Worked Mutants of a Nanobody Against an NTF2 Family Protein

The target is a nuclear transport factor 2 (NTF2) family protein from Actinomycetes, and the binder is a nanobody; residues are numbered sequentially along each chain.

Target sequence: MTDDQQSGDQQNADGAQNAGDRQTIADALRTVQTYLDGLYAGDVDLLGEAFHEKARLFSATEDELVALDVPAYLAIVAGRPSPASRGDARVDEIVEVSPAGPSTVHVRVRNRYLPKQFTDDLVIVEDRGRWQIISKVWHYDLI

Starting nanobody: QVQLQESGGGLVQAGGSLRLSCAASGNSSVRRDMGWYRQAPGKEREFVAAILGNGSTNYADSVKGRFTISRDNAKNTVYLQMNSLKPEDTAVYYCASLEYDYWGQGTQVTVSS

The structures and the binding outcomes here are all computed, and no experiment stands behind them.

1. Q: The running best is the starting nanobody, and L52 sits in CDR2, its second binding loop. Answer with up, down, or flat: how does the L52F mutant affect binding?
A: Down, and the predicted drop is large. In the running best, L52 rests against I76 and G79 of the target. With F52, the model no longer settles on a reliable placement for the binder, so there are no new contacts to read. A possible reason is size: the phenylalanine ring is bulkier than leucine's side chain and may not fit the same space. The starting nanobody remains the running best.

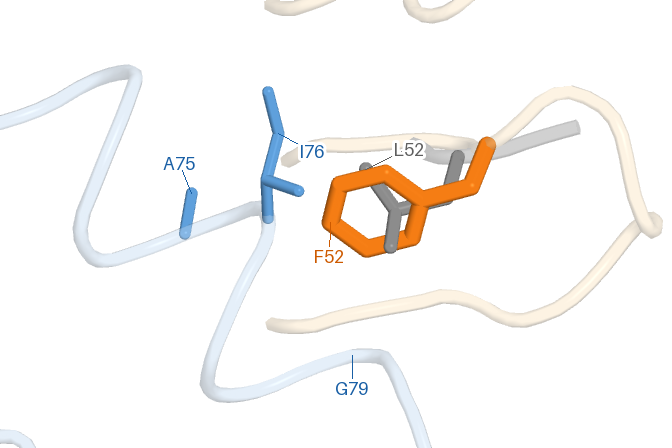
Close-up of L52F, with the old side chain in gray, the new one in orange, and target residues A75, I76 and G79 in blue. Here and below, any dashes link polar atoms that lie close in one sampled model; a bond that most other predictions lack is treated as absent in the text.

2. Q: N58 is also in CDR2. Claim: the N58D mutant and the running best bind the target about equally. True or false?
A: False; the mutant is predicted to bind far worse. N58 sits against A75, a small nonpolar residue on a target helix. The replacement is close to asparagine in size but brings a negative charge, and the model finds no dependable pose for it. The likely inference is that a charge is poorly suited to this nonpolar neighbor. The running best is unchanged.

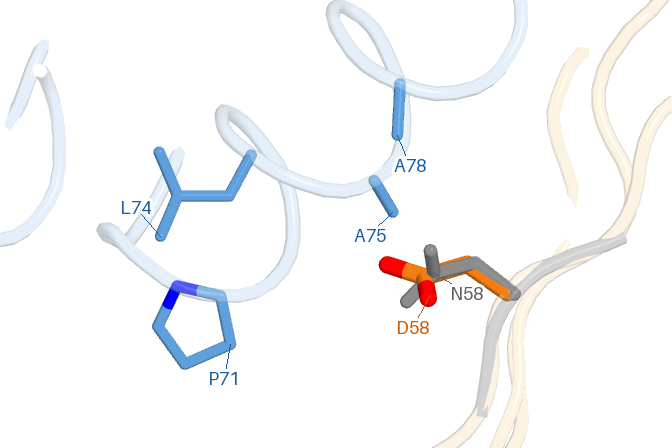
Close-up of N58D, the mutant laid onto the earlier design's pose, with target residues P71, L74, A75 and A78.

3. Q: Y100 lies in CDR3, the third binding loop. Would Y100S hurt how this binder sticks to the target?
A: Yes, it's predicted to hurt, and badly. Y100 does two jobs in the running best: it hydrogen-bonds to the target's E62 and lies against E64 and V66. Serine keeps a hydroxyl group but loses the aromatic ring and much of the size, and the modelled complex loses its well-defined pose. Presumably the small side chain cannot replace what the large ring covers. The starting nanobody carries on as the running best.

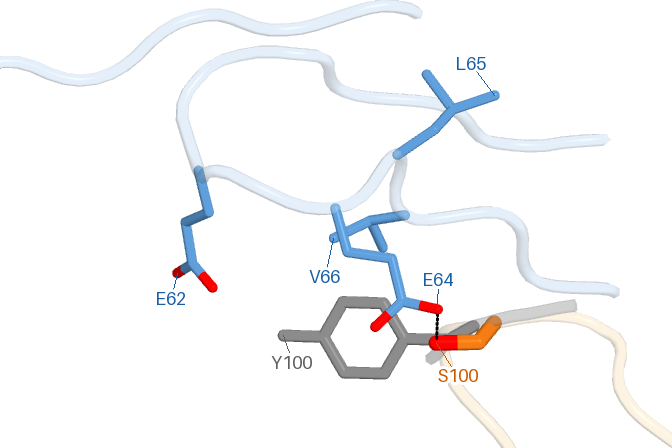
Close-up of Y100S, with target residues E62, E64, L65 and V66.

4. Q: S56 is another CDR2 residue. Answer with up, down, or flat: how does the S56Y mutant affect binding?
A: Up, by prediction. S56 hydrogen-bonds to the backbone of the target's G79 and touches that same residue. Y56 gives up the hydrogen bond but lies against both A78 and G79. Elsewhere, the binder's E44 gains a salt bridge with the target's K54. The larger aromatic side chain probably covers more of this small-residue surface, though the new salt bridge may contribute too. S56Y is carried forward, and this mutant becomes the running best.

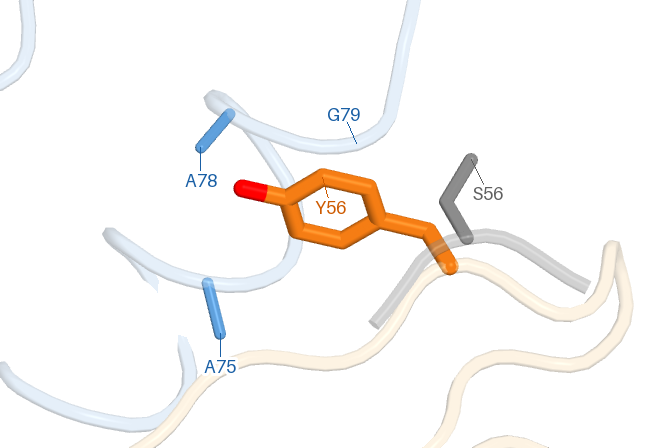
Close-up of S56Y, with target residues A75, A78 and G79.

5. Q: Y102 sits near the end of CDR3. Claim: the Y102D mutant and the running best bind the target about equally. True or false?
A: True, about equally, as far as the prediction can tell. Y102 hydrogen-bonds to the target's E64 and rests against it. D102 instead places a negative charge close to E64, which is also negative. Like charges repel, so a loss would be a fair guess, and the contacts do not explain why none is predicted. With no gain, the replacement is not kept, and the running best still has Y102.

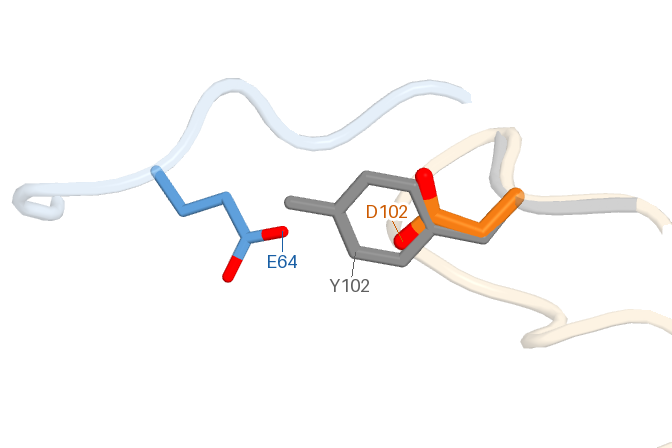
Close-up of Y102D, with target residue E64.

6. Q: D101 is the CDR3 residue just before Y102. Would D101Y hurt how this binder sticks to the target?
A: Yes, the model expects serious harm. In the running best, D101 lies against the target's A67. With tyrosine there, the predicted complex has no trustworthy pose. The replacement is much bulkier and also removes a negative charge. Either change could matter, and this mutant alone cannot separate them. The S56Y design stays the running best.

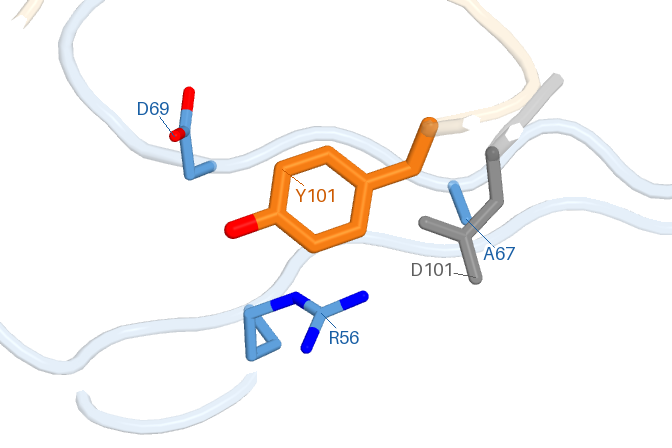
Close-up of D101Y, with target residues R56, A67 and D69.

7. Q: Back in CDR2, N58 now receives a greasy side chain. Answer with up, down, or flat: how does the N58I mutant affect binding?
A: Down, according to the prediction, though less drastically than with N58D. N58 touches A75, and I58 touches A75 as well, so the listed contact survives while the outcome worsens. The contacts do not explain this. It does show that matching a nonpolar neighbor with a nonpolar side chain is no guarantee of a gain. N58 stays in the running best.

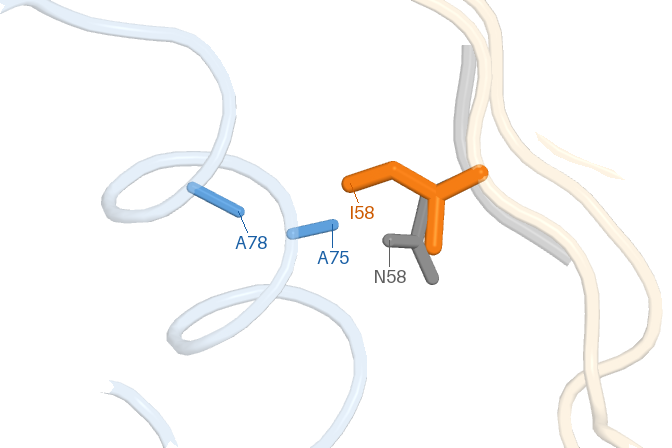
Close-up of N58I, with target residues A75 and A78.

8. Q: E99 sits in the middle of CDR3. Claim: the E99I mutant and the running best bind the target about equally. True or false?
A: False; the mutant is predicted to bind better. E99 shares a backbone-to-backbone hydrogen bond with the target's A67, while its side chain lies against L68 and I76. I99 keeps all of these contacts, and the binder's D33, in CDR1, now also touches I76. A sensible inference is that an uncharged, greasy side chain suits L68 and I76 better than a charged one does. E99I is carried forward, so the running best now holds both Y56 and I99.

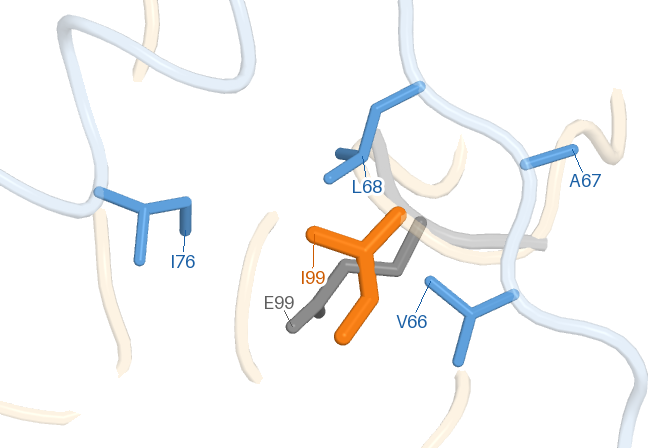
Close-up of E99I, with target residues V66, A67, L68 and I76.

9. Q: The tyrosine now at position 56 in CDR2 is replaced in turn. Would Y56M hurt how this binder sticks to the target?
A: Yes, a plain loss is predicted. Y56 rests against the target's G79, and M56 does the same, so the contact list looks identical. What changes is the kind of side chain: methionine is nonpolar and flexible but has no aromatic ring. Perhaps the ring makes better use of the flat surface around a glycine, which has no side chain of its own. Y56 stays in the running best.

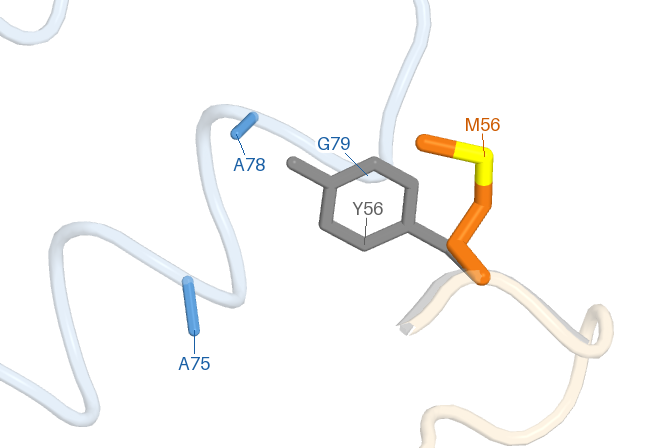
Close-up of Y56M, with target residues A75, A78 and G79.

10. Q: Y102 in CDR3 is tried again, this time with a small nonpolar residue. Answer with up, down, or flat: how does the Y102V mutant affect binding?
A: Down, in the model's estimate. Y102 hydrogen-bonds to E64 and lies against it, whereas V102 holds no lasting contact with the target. Valine's side chain cannot form a hydrogen bond. Since the earlier D102 mutant came out level, a polar side chain may be what matters here, but that is a tentative reading. The running best keeps Y102.

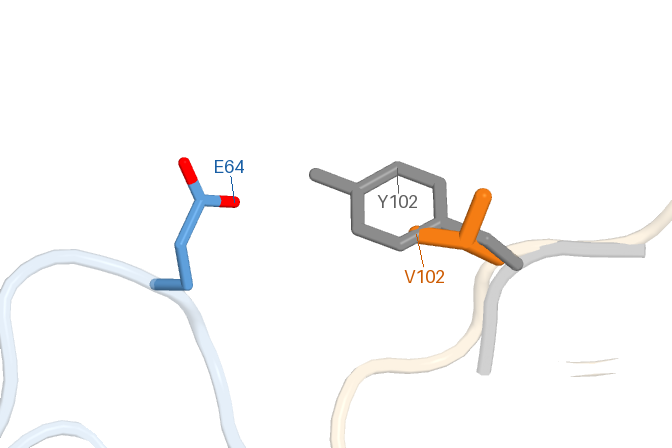
Close-up of Y102V, with target residue E64.

11. Q: L98 opens the stretch of CDR3 that meets the target. Claim: the L98G mutant and the running best bind the target about equally. True or false?
A: False; the mutant is predicted to bind much worse. L98 rests against A72 on a target helix. Glycine has no side chain to put there, and the model loses confidence in where the binder sits. Losing a greasy contact is the likely cause, and glycine may also leave the loop more flexible. The running best is unchanged.

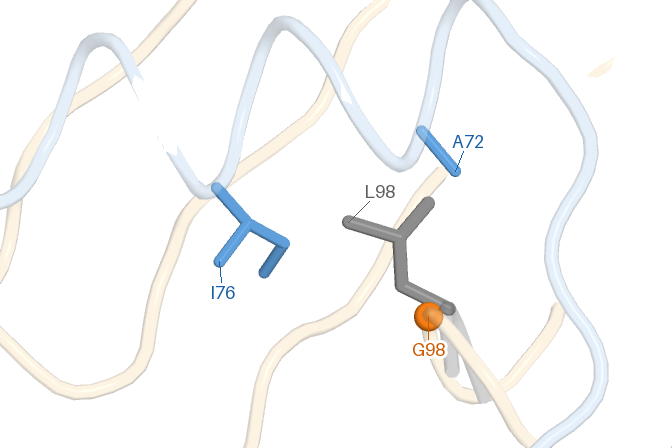
Close-up of L98G, the mutant laid onto the earlier design's pose, with target residues A72 and I76.

12. Q: Y100 in CDR3 is now cut back to the smallest residue. Would Y100G hurt how this binder sticks to the target?
A: Yes, and the predicted damage is large. Y100's hydrogen bond to E62 and its contacts with E64 and V66 give way to G100 merely grazing L65, V66 and A67. The surroundings shift too: the binder's I99 loses its backbone hydrogen bond to A67 and its contact with I76, and D33 also leaves I76. New contacts, from N27 to E64 and from I99 to V66, do not make up for it. As with serine, a small residue seems unable to stand in for the tyrosine. Y100 stays.

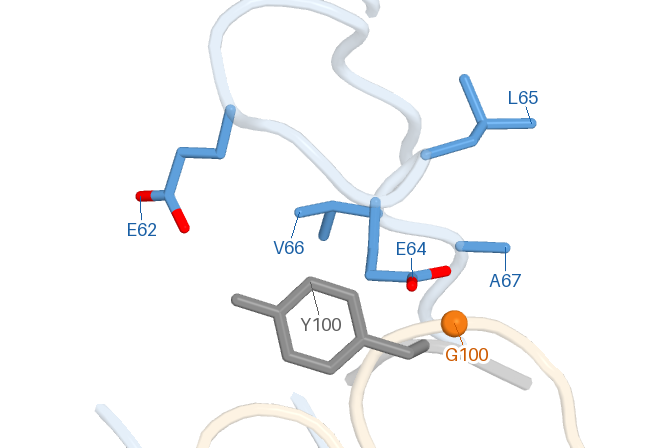
Close-up of Y100G, with target residues E62, E64, L65, V66 and A67.

13. Q: L52 in CDR2 is revisited with a polar ring. Answer with up, down, or flat: how does the L52H mutant affect binding?
A: Down, with a large predicted loss. L52 lies against I76 and G79, and once histidine takes its place the model offers no pose worth relying on. Histidine is more polar than leucine, which probably suits I76 poorly. Phenylalanine, greasy but bulky, also fails here, so both size and polarity may count. The running best keeps L52.

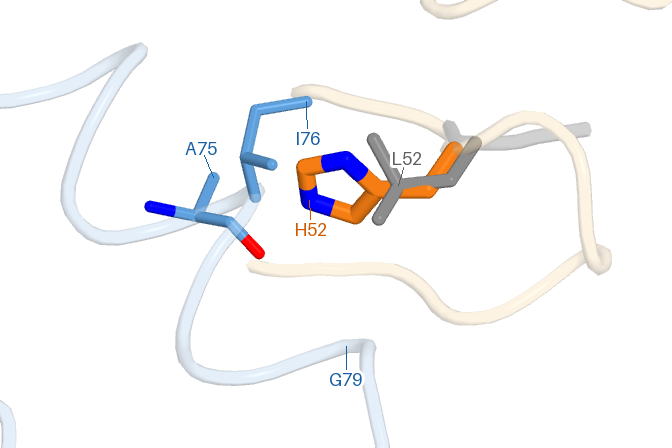
Close-up of L52H, the mutant laid onto the earlier design's pose, with target residues A75, I76 and G79.

14. Q: L98 in CDR3 is replaced by another greasy residue of similar size. Claim: the L98M mutant and the running best bind the target about equally. True or false?
A: False; the mutant is predicted to bind far worse. M98 still touches A72, just as L98 does. The one listed loss is elsewhere, where the binder's D33 no longer touches I76. That seems too little to account for so large a drop, so the contacts leave this result mostly unexplained. The running best stays as it is.

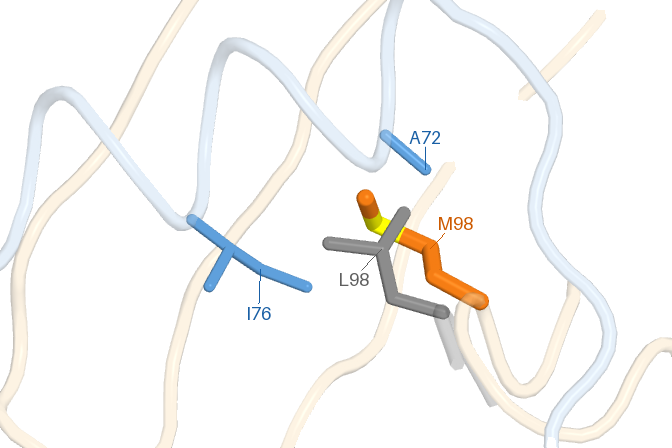
Close-up of L98M, with target residues A72 and I76.

15. Q: The isoleucine now at position 99 in CDR3 is stripped back to glycine. Would I99G hurt how this binder sticks to the target?
A: Yes, binding is expected to weaken. G99 keeps the backbone hydrogen bond with A67, but the side-chain contacts with L68 and I76 are gone. Two neighbors let go as well: D33 leaves I76, and L98 leaves A72. The inference is that the backbone bond is not enough without a greasy side chain beside it. I99 remains in the running best.

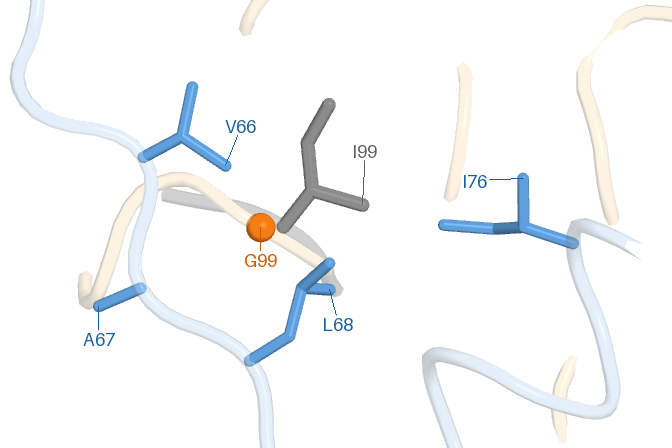
Close-up of I99G, with target residues V66, A67, L68 and I76.

16. Q: D101 in CDR3 is tried with a greasy side chain. Answer with up, down, or flat: how does the D101I mutant affect binding?
A: Down, by prediction. In the running best, D101 forms a salt bridge with the target's R56 and lies against A67. I101 touches A67 and L68 but, being uncharged, cannot pair with R56, and D33 loses its contact with I76. Losing the charge pair is the likeliest reason, since the added greasy contact does not rescue the mutant. The running best keeps D101.

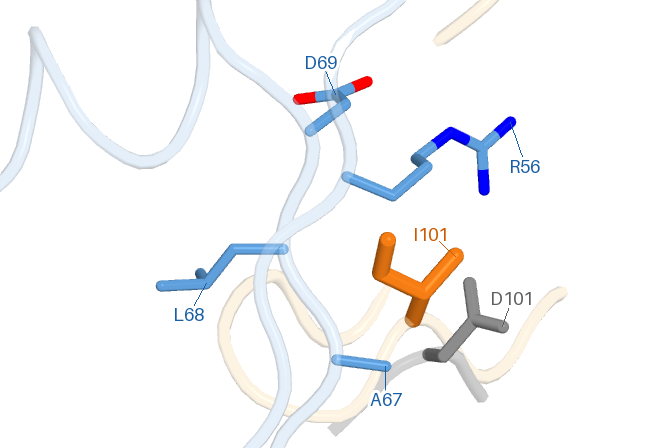
Close-up of D101I, with target residues R56, A67, L68 and D69.

The best design overall is therefore the one carrying S56Y and E99I together, and it is predicted to bind far better than the starting nanobody.

Final sequence: QVQLQESGGGLVQAGGSLRLSCAASGNSSVRRDMGWYRQAPGKEREFVAAILGNGYTNYADSVKGRFTISRDNAKNTVYLQMNSLKPEDTAVYYCASLIYDYWGQGTQVTVSS

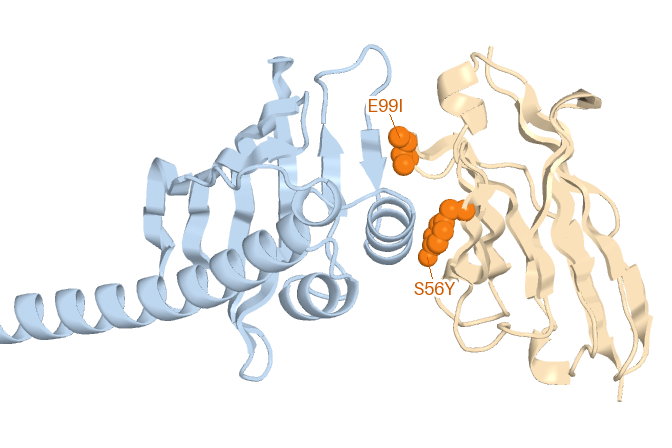
The whole final complex, with the target in pale blue, the binder in pale orange, and the side chains that differ from the start as orange spheres.

What this target wants from a binder

The predictions favor a greasy center with polar contacts around it. At the center, position 99 does best with isoleucine against L68 and I76; glutamate and glycine there are both predicted to be weaker. L52, against I76 and G79, and L98, against A72, are best left as leucine, since even greasy replacements cost a great deal. Position 56 favors tyrosine against G79 over serine or methionine.

Around that center, Y100 needs its full size and its hydrogen bond to E62, and small residues fail there. D101 is worth keeping for its charge pairing with R56. Position 102 is more forgiving: tyrosine and aspartate come out level, while valine loses. N58 does better than either a charged or a greasy replacement, for reasons the contacts do not settle. Y37, F47 and N54 also touch the target in the model, but none of them has been varied, so their importance is untested.

The things to avoid are a charge facing the nonpolar helix residues, a small residue in place of a large side chain that makes contact, and the assumption that a preserved contact means preserved binding. N58I, Y56M and L98M all keep their listed contact, and all are predicted to lose.